Side-chain swaps in a nanobody against a DUF4332 protein

The target is a DUF4332 domain-containing protein from Gammaproteobacteria, possibly just one domain of it.

Target sequence: MYLFVQSINARTRLDAAEGKNLAHLARECFFNHQPLTLDFVNVGQVSQAFCQALLCPLTNEFGADFLSQWLQLKNLSAEVNGVMRSALGELDDYFAGLERAQAQATDQEIVSLNSLWLIKARELCRDKPLCARYILGITDQDLRQAIGRLSLEDIEHIAQSGWLCFAPRMPNHLFTQLNTKQRNGIDVLLTLSGSE

Starting nanobody, numbered sequentially along the chain: QVQLVESGGGLVRPGGSLRLSCAASGSIRRFPLMGWYRQAPGKQRELVARIFSGGATYYADSVKGRFTISRDNAKNAVYLQMNSLKPEDTAVYYCNAVLGAKPEDEYWGQGTQVTVSS

Predicted complex (target, then binder):
């Protein structure tokens, strides 16, 4: 498929919204095994956010080796080409940083925390899905089902991923309130209900 | 020379399962795209499933929820787990692997027969 980038909207600078729209169109082409050429004729300026919104989701889904052959960019001005190259460099830096963080986060304490959390999350997703939803904050039903199906071997593998498998749910102001005075559970529930 | 070798076909009763395997030989780099197609007698070849090197997958509507495609990049292999098989799934199944967007960069296996019958 051949698409003129300006053919959808005549704009002086393309931003994140245009990048997201083009990424969506590209996904449809690539799932149908069709190459896509984006023609930047008469495109004077793009933002970093445009380039990232176009390239990051496509690289994550399809892989860089696929994109290098199925996605072609034509008629880039020197300025647009410079922004695009900078965005690609930031993309490479992002994945390199992610790899370093995973290596640092593979210490035994992180692995132990992930293991304990995953074992408990699996138990709740299997037996008490309302507890998994409201206490652990696992709101997506498909994710609850996926966690509930994990074997112990799966848990061991995921725990060693270098990622922390959970995040703090409590807002900063509530965490401070619980630290500074004793409160009953109704005060906590009212605060959490208001922060949705 | 790239060669694709399918295995795992055979005869199975309705409701049964089969797992197709395909290994690439003759060298090389990872394939950006691998997949499975099928052709029933007297019909055109149709896409069954695709898997991209980034991990995204695509399935034909007729097999969604029953078939699962996966790949092993280290072995240059692609797999098709076929569950809840129906007589309509009877076909020759072809492995497909693609190195580039040009037609000459596309490779096909010889096919493996899958028969779903009482």
């Amino acid at each position: 498929m051949y698409l003129f980038v300006q053919s959808i909207n005549a704009r002086t600078r393309l931003d994140a919204a245009e990048g997201k729209n083009l990424a969506h169109l590209a996904r449809e082409c690539f799932f149908n095994h069709q190459p896509l050429t984006l023609d930047f004729v008469n495109v004077g300026q793009v933002s970093q956010a445009f380039c990232q919104a176009l390239l990051c989701p496509l690289t994550n889904e399809f892989g860089a080796d696929f994109l290098s052959q199925w996605l072609q960019l034509k008629n880039l001005s020197a300025e647009v080409n410079g922004v695009m190259r900078s965005a690609l460099g930031e993309l490479d830096d992002y994945f390199a940083g992610l790899e370093r963080a995973q290596a640092q986060a593979t210490d035994q304490e992180i692995v132990s925390l992930n293991s304990l959390w995953l074992i408990k999350a699996r138990e709740l997703c299997r037996d008490k899905p309302l507890c998994a939803r409201y206490i652990l904050g696992i709101t997506d039903q498909d994710l609850r089902q996926a966690i509930g199906r994990l074997s112990l071997e799966d848990i061991e593998h995921i725990a060693q991923s270098g990622w922390l498998c959970f995040a703090p749910r409590m807002p900063n102001h509530l965490f401070t309130q619980l630290n500074t005075k004793q409160r009953n559970g109704i005060d906590v529930l009212l605060t959490l209900s208001g922060s949705e | 020379q790239v060669q694709l070798v399918e295995s795992g076909g055979g005869l199975v009763r309705p409701g049964g399962s089969l797992r197709l395997s395909c290994a690439a030989s003759g060298s090389i780099r990872r394939f950006p795209l691998m997949g499975w197609y099928r052709q029933a007698p007297g019909k055109q070849r149709e896409l069954v499933a695709r898997i991209f090197s980034g991990g995204a997958t695509y399935y034909a509507d007729s097999v969604k929820g029953r078939f699962t495609i996966s790949r092993d990049n280290a072995k240059n292999a692609v797999y098709l787990q076929m569950n809840s098989l129906k007589p309509e799934d009877t076909a020759v199944y072809y492995c497909n692997a693609v190195l580039g967007a040009k037609p000459e960069d596309e490779y096909w296996g010889q096919g493996t027969q899958v028969t779903v019958s009482s």

All structures and binding outcomes here are computational predictions, and none comes from an assay.

The first round tests Arg30Pro in the nanobody's CDR1, and predicted binding worsens. Arg30 forms a salt bridge with the target's Asp65, whereas the proline variant has no reliably modelled pose. Proline removes the positive charge and restricts the backbone, and either could be responsible. The starting design remains the current lead.

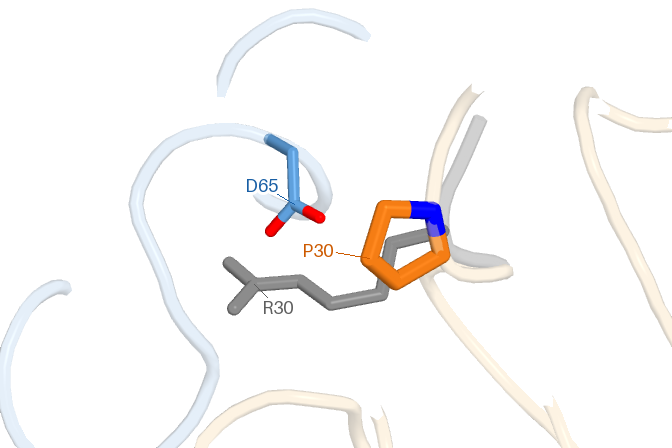
Arg30Pro laid onto the earlier pose near target Asp65, with the old side chain gray, the new one orange and the target's residues blue. Each close-up shows one of several predicted models, with close polar atoms joined by dashes; the text follows the consensus of the predictions, so the two can differ.

Gly55Thr in CDR2, placed in the current lead, shifts predicted binding favorably. The glycine only grazes the target's Glu61, while Thr55 makes backbone-to-backbone hydrogen bonds with target Asn60 and Glu61. Nanobody Ser53 also now bonds to target Phe62 through its own backbone. Since these are main-chain bonds, threonine probably helps by settling the loop into a suitable shape. The swap is carried forward.

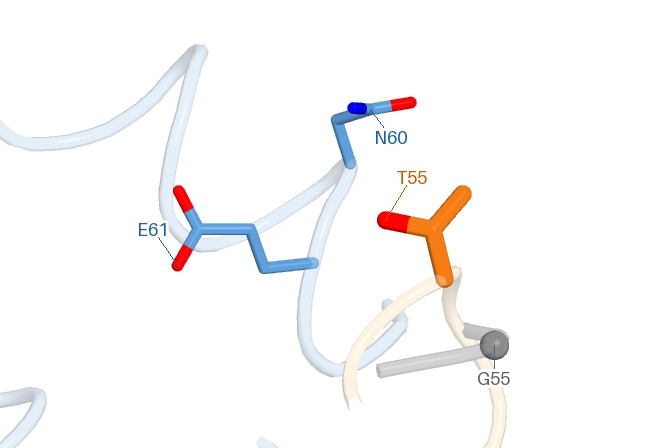
Gly55Thr beside target Asn60 and Glu61, with the old binder laid onto the new pose.

Introducing Thr55Tyr at the same position is expected to lower binding sharply. The threonine's backbone pairing with target Asn60 and Glu61 gives way to a complex that cannot be placed with confidence. A small, branched side chain seems to suit this turn, where a large ring may not fit. Thr55 stays.

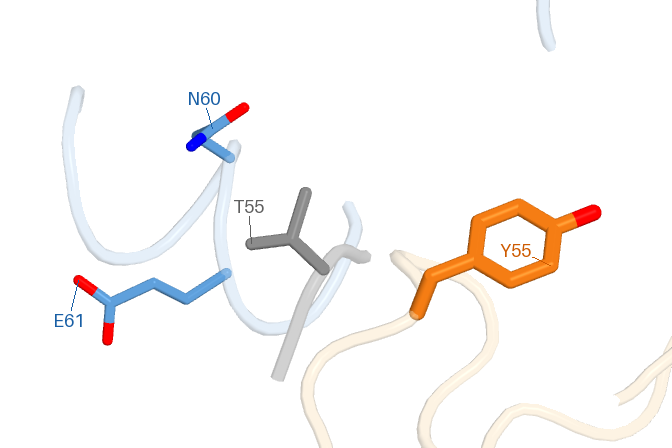
Thr55Tyr laid onto the earlier pose, with target Asn60 and Glu61.

The Leu99Arg variant, changed in CDR3, has an estimated affinity close to the current lead's. Both residues hydrogen bond to the target's Gln69 through their backbone, which plausibly explains why trading a greasy side chain for a charged one matters so little. Leucine is retained.

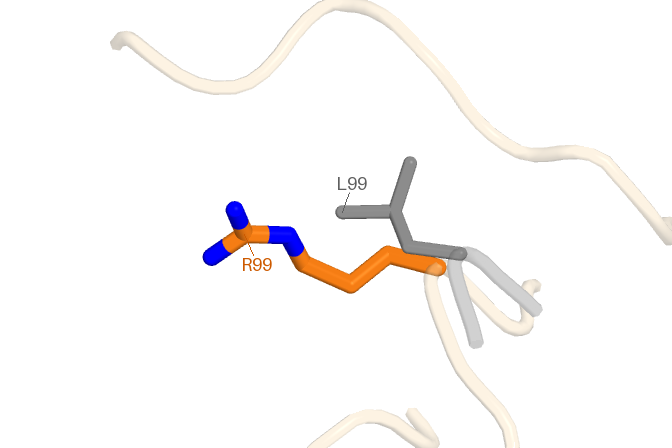
Close-up of Leu99Arg, with no target residue near enough to draw.

For Ile28Leu in CDR1, the affinity prediction comes back flat. Neither isomer keeps a steady contact with the target, so moving the side chain's branch point has little to act on. The current lead is unchanged.

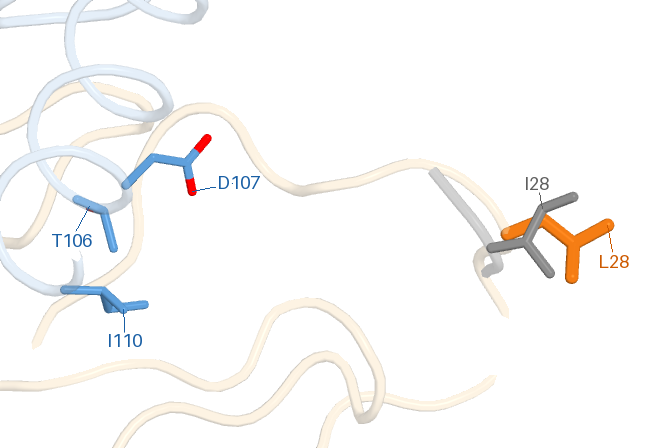
Ile28Leu with target Thr106, Asp107 and Ile110.

Next comes Gly54Leu in CDR2, and modelled binding worsens greatly. Gly54 pairs its backbone with that of the target's Phe62, but with leucine there is no dependable pose. Glycine allows a close approach and backbone angles that other residues find costly, and leucine may spoil either. Gly54 is kept.

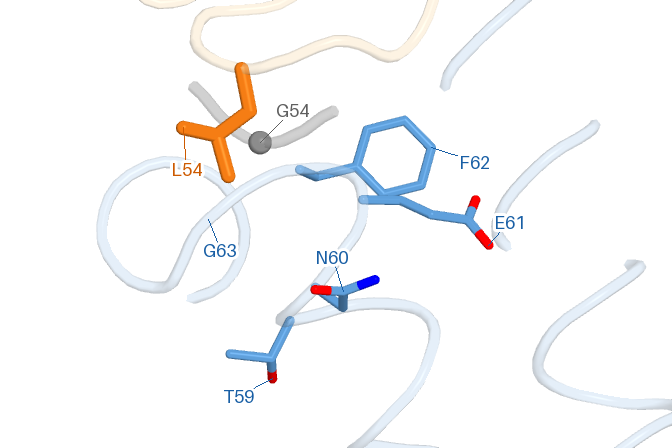
Gly54Leu with the target stretch from Thr59 to Gly63.

Putting Leu33Met into the current lead's CDR1 leaves predicted binding about where it was. Methionine rests against the target's His33 and Phe66 just as leucine does. The two are hydrophobic and similar in size, and apparently fill this space equally well. The swap is not adopted.

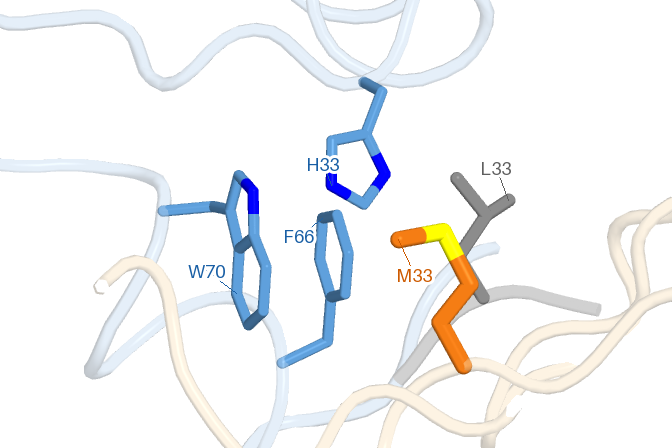
Leu33Met with target His33, Phe66 and Trp70.

Introducing Ala101Pro in CDR3 is predicted to raise binding. Alanine touches the target's Trp70, and proline reaches both Trp70 and Gln69, although nanobody Leu33 loses its contact with target His33. Proline rings often sit well against aromatic side chains, and they stiffen loops too, so the gain could come from packing, rigidity or both. This variant becomes the current lead.

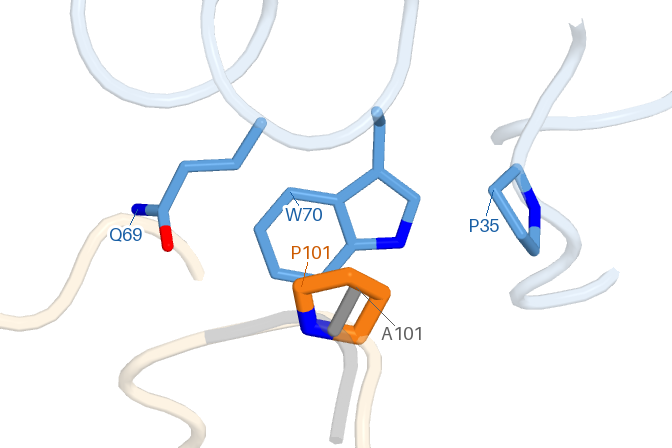
Ala101Pro with target Pro35, Gln69 and Trp70, the old binder laid onto the new pose.

The affinity of the Phe52Tyr variant, a CDR2 swap, is estimated to be higher than the current lead's. The ring keeps its packing against the target's Phe31, Phe62 and Phe66, and the tyrosine adds a hydrogen bond to the backbone of target Phe30. Elsewhere, nanobody Glu106 picks up a hydrogen bond to target His33. The likely lesson is that a hydroxyl pays off in an aromatic patch when it finds a polar partner without disturbing the packing. Tyr52 is carried forward.

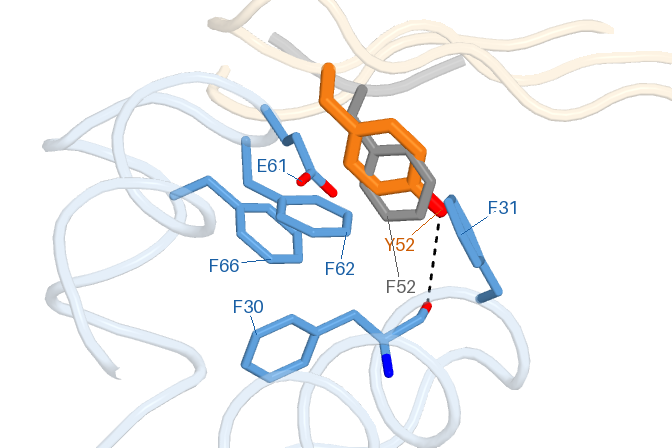
Phe52Tyr among target Phe30, Phe31, Glu61, Phe62 and Phe66.

With Leu99Tyr in CDR3, computed affinity reads roughly level. Leucine's backbone hydrogen bond to the target's Gln69 disappears, and tyrosine only brushes target Gln69 and Trp70. Together with the arginine result, this suggests a tolerant position where even the backbone bond is dispensable. Leu99 stays.

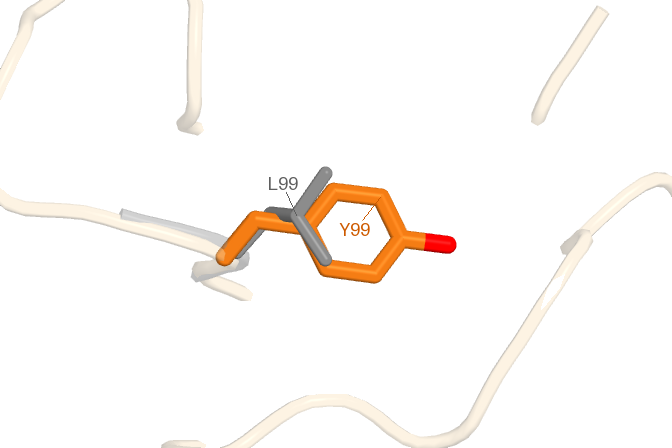
Leu99Tyr, with the old binder laid onto the new pose and no target residue near enough to draw.

The following round concerns Arg50Ile in CDR2, and predicted binding falls steeply. Arginine hydrogen bonds to the backbone of the target's Phe31 and lies against target His33, while isoleucine keeps only the His33 contact. Nanobody Glu106 loses its bond to that histidine, and Pro32 leaves target Asp65. New contacts from nanobody Pro32 and Leu33 to target Trp70 do not make up for this. The site seems to need arginine's reach and hydrogen-bond donors, so Arg50 is kept.

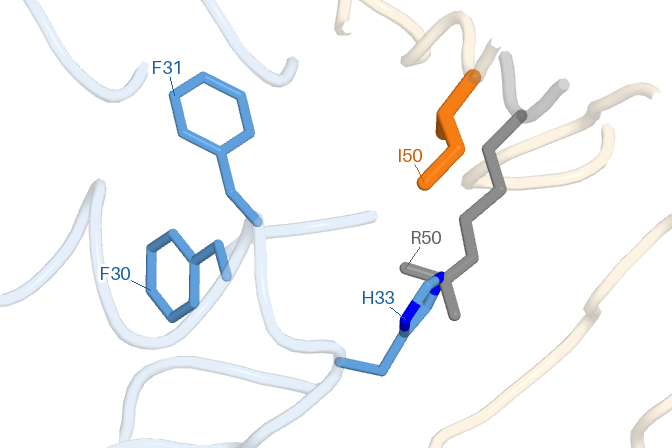
Arg50Ile with target Phe30, Phe31 and His33.

Pro32Trp, placed in the current lead's CDR1, shifts modelled binding very unfavorably. Proline sits against the target's Asp65 and Phe66. Tryptophan hydrogen bonds to Asp65 and spreads over Phe66, Gln69 and Trp70, but other nanobody residues pay for it: Leu33 loses target Phe66, Arg50 loses target His33, and Ser53 loses its backbone pairing with target Phe62. The large ring probably wedges its neighbors away, so a residue can gain contacts while the interface suffers. Pro32 remains.

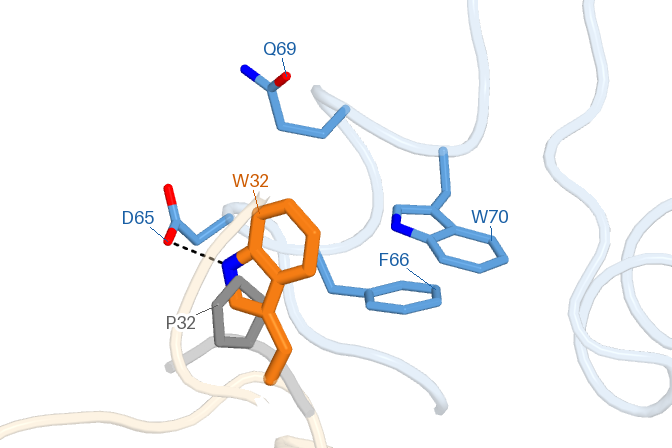
Pro32Trp with target Asp65, Phe66, Gln69 and Trp70.

Introducing Ala56Tyr in CDR2 is expected to lower binding substantially. Alanine nestles against the target's Phe31, Glu61 and Phe62 and pairs its backbone with Glu61. Tyrosine keeps all of this except the Phe31 contact. However, nanobody Tyr52 loses both its packing on target Phe31 and its bond to target Phe30, and the hydrogen bond to target His33 now comes from Arg50 instead of Glu106. A bulky ring here appears to unseat Tyr52, and the current lead keeps its alanine.

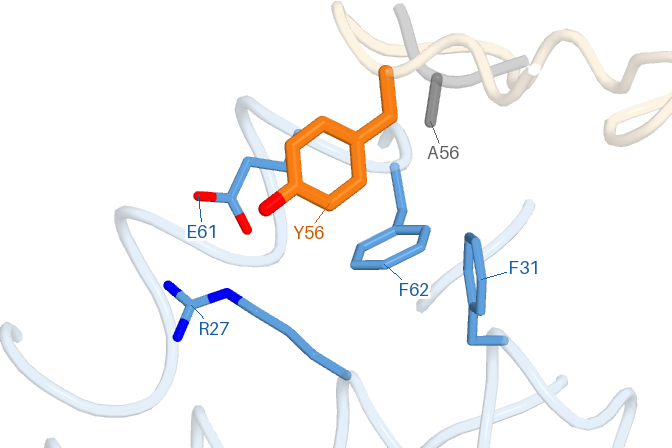
Ala56Tyr with target Arg27, Phe31, Glu61 and Phe62.

The Ser27Lys variant, altered in CDR1, is estimated to bind about as well as the current lead. Neither residue has a lasting contact with the target, so the added charge seems to find no partner. Serine stays.

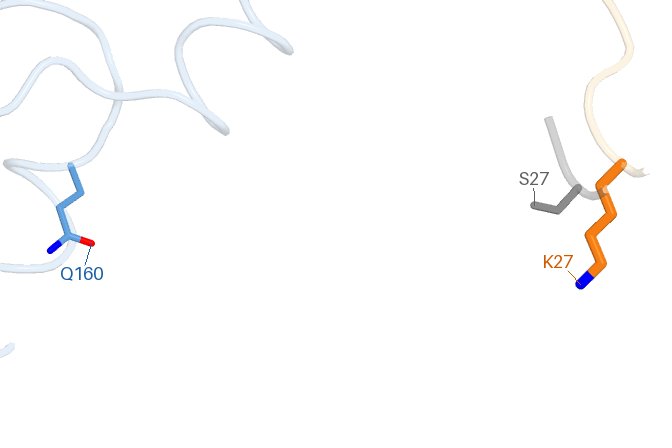
Ser27Lys with target Gln160.

For Gly54Ala in CDR2, predicted affinity goes down. The glycine's backbone bond to the target's Phe62 is lost, alanine makes no stable contact, and the pose shifts. Nanobody Tyr52 loses its bond to target Phe30, Pro32 comes off target Asp65, and Arg50 moves its packing from target His33 to Phe31. Nanobody Leu33 gains target Trp70 and Gly100 gains a backbone bond to target His33, without recovering the loss. The penalty is milder than with leucine, but even a methyl group seems too much for this turn. Gly54 is retained.

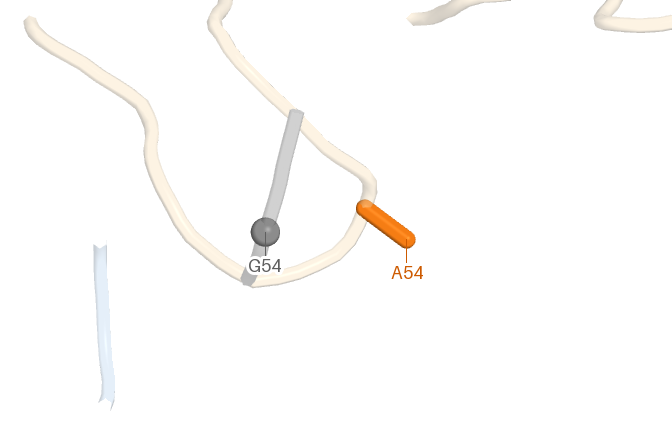
Gly54Ala, with the old binder laid onto the new pose and no target residue near enough to draw.

Then there is Leu33Ile in CDR1, and predicted binding holds. Leucine contacts the target's Phe66, and isoleucine contacts both Phe66 and Trp70 with no clear benefit. As with methionine, a medium-sized hydrophobic residue appears to be enough. The current lead keeps Leu33.

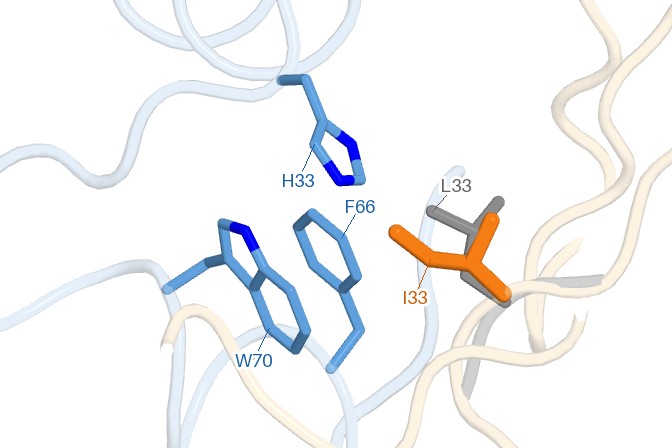
Leu33Ile with target His33, Phe66 and Trp70, the old binder laid onto the new pose.

The best design overall carries Phe52Tyr, Gly55Thr and Ala101Pro. It is predicted to bind far better than the starting nanobody, and its interface is modelled with confidence.

Final sequence: QVQLVESGGGLVRPGGSLRLSCAASGSIRRFPLMGWYRQAPGKQRELVARIYSGTATYYADSVKGRFTISRDNAKNAVYLQMNSLKPEDTAVYYCNAVLGPKPEDEYWGQGTQVTVSS

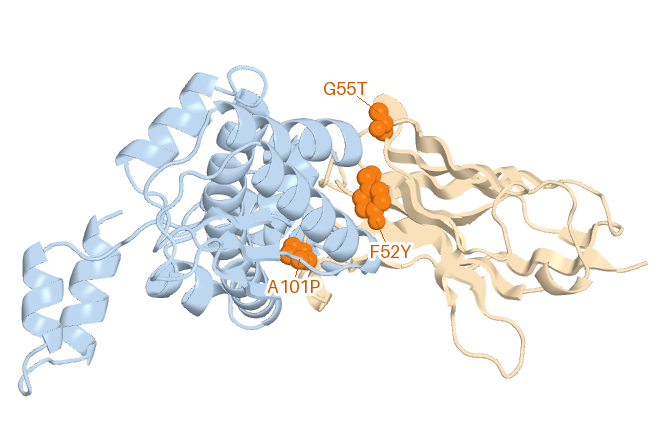
The whole final complex, with the target pale blue, the nanobody pale orange and the side chains that differ from the start as orange spheres.

So what does this target want? The predictions favor a CDR2 that lies closely along the target's backbone from Asn60 to Phe62, pairing with it through nanobody Ser53, Gly54, Thr55 and Ala56. That calls for glycine at 54, threonine at 55 and a small residue at 56. The target's aromatic patch of Phe31, Phe62 and Phe66 is best met by tyrosine at 52, which also bonds to the backbone of target Phe30. Arginine at 50 supplies a long donor for the backbone of target Phe31. Nanobody Tyr58 and Val98 add packing, though neither is tested.

Around that core, the predictions favor a compact proline at 32 against target Asp65 and Phe66, a medium hydrophobic residue at 33, and proline at 101, which in the final model lies against target Pro35 and Trp70. Arginine is preferred over proline at 30, although its salt bridge is not among the final model's contacts. Nanobody positions 27, 28 and 99 are indifferent to the swaps tried. The changes to avoid are large aromatics at 32, 55 or 56, adding a side chain at 54, and replacing Arg50 with a short hydrophobic residue.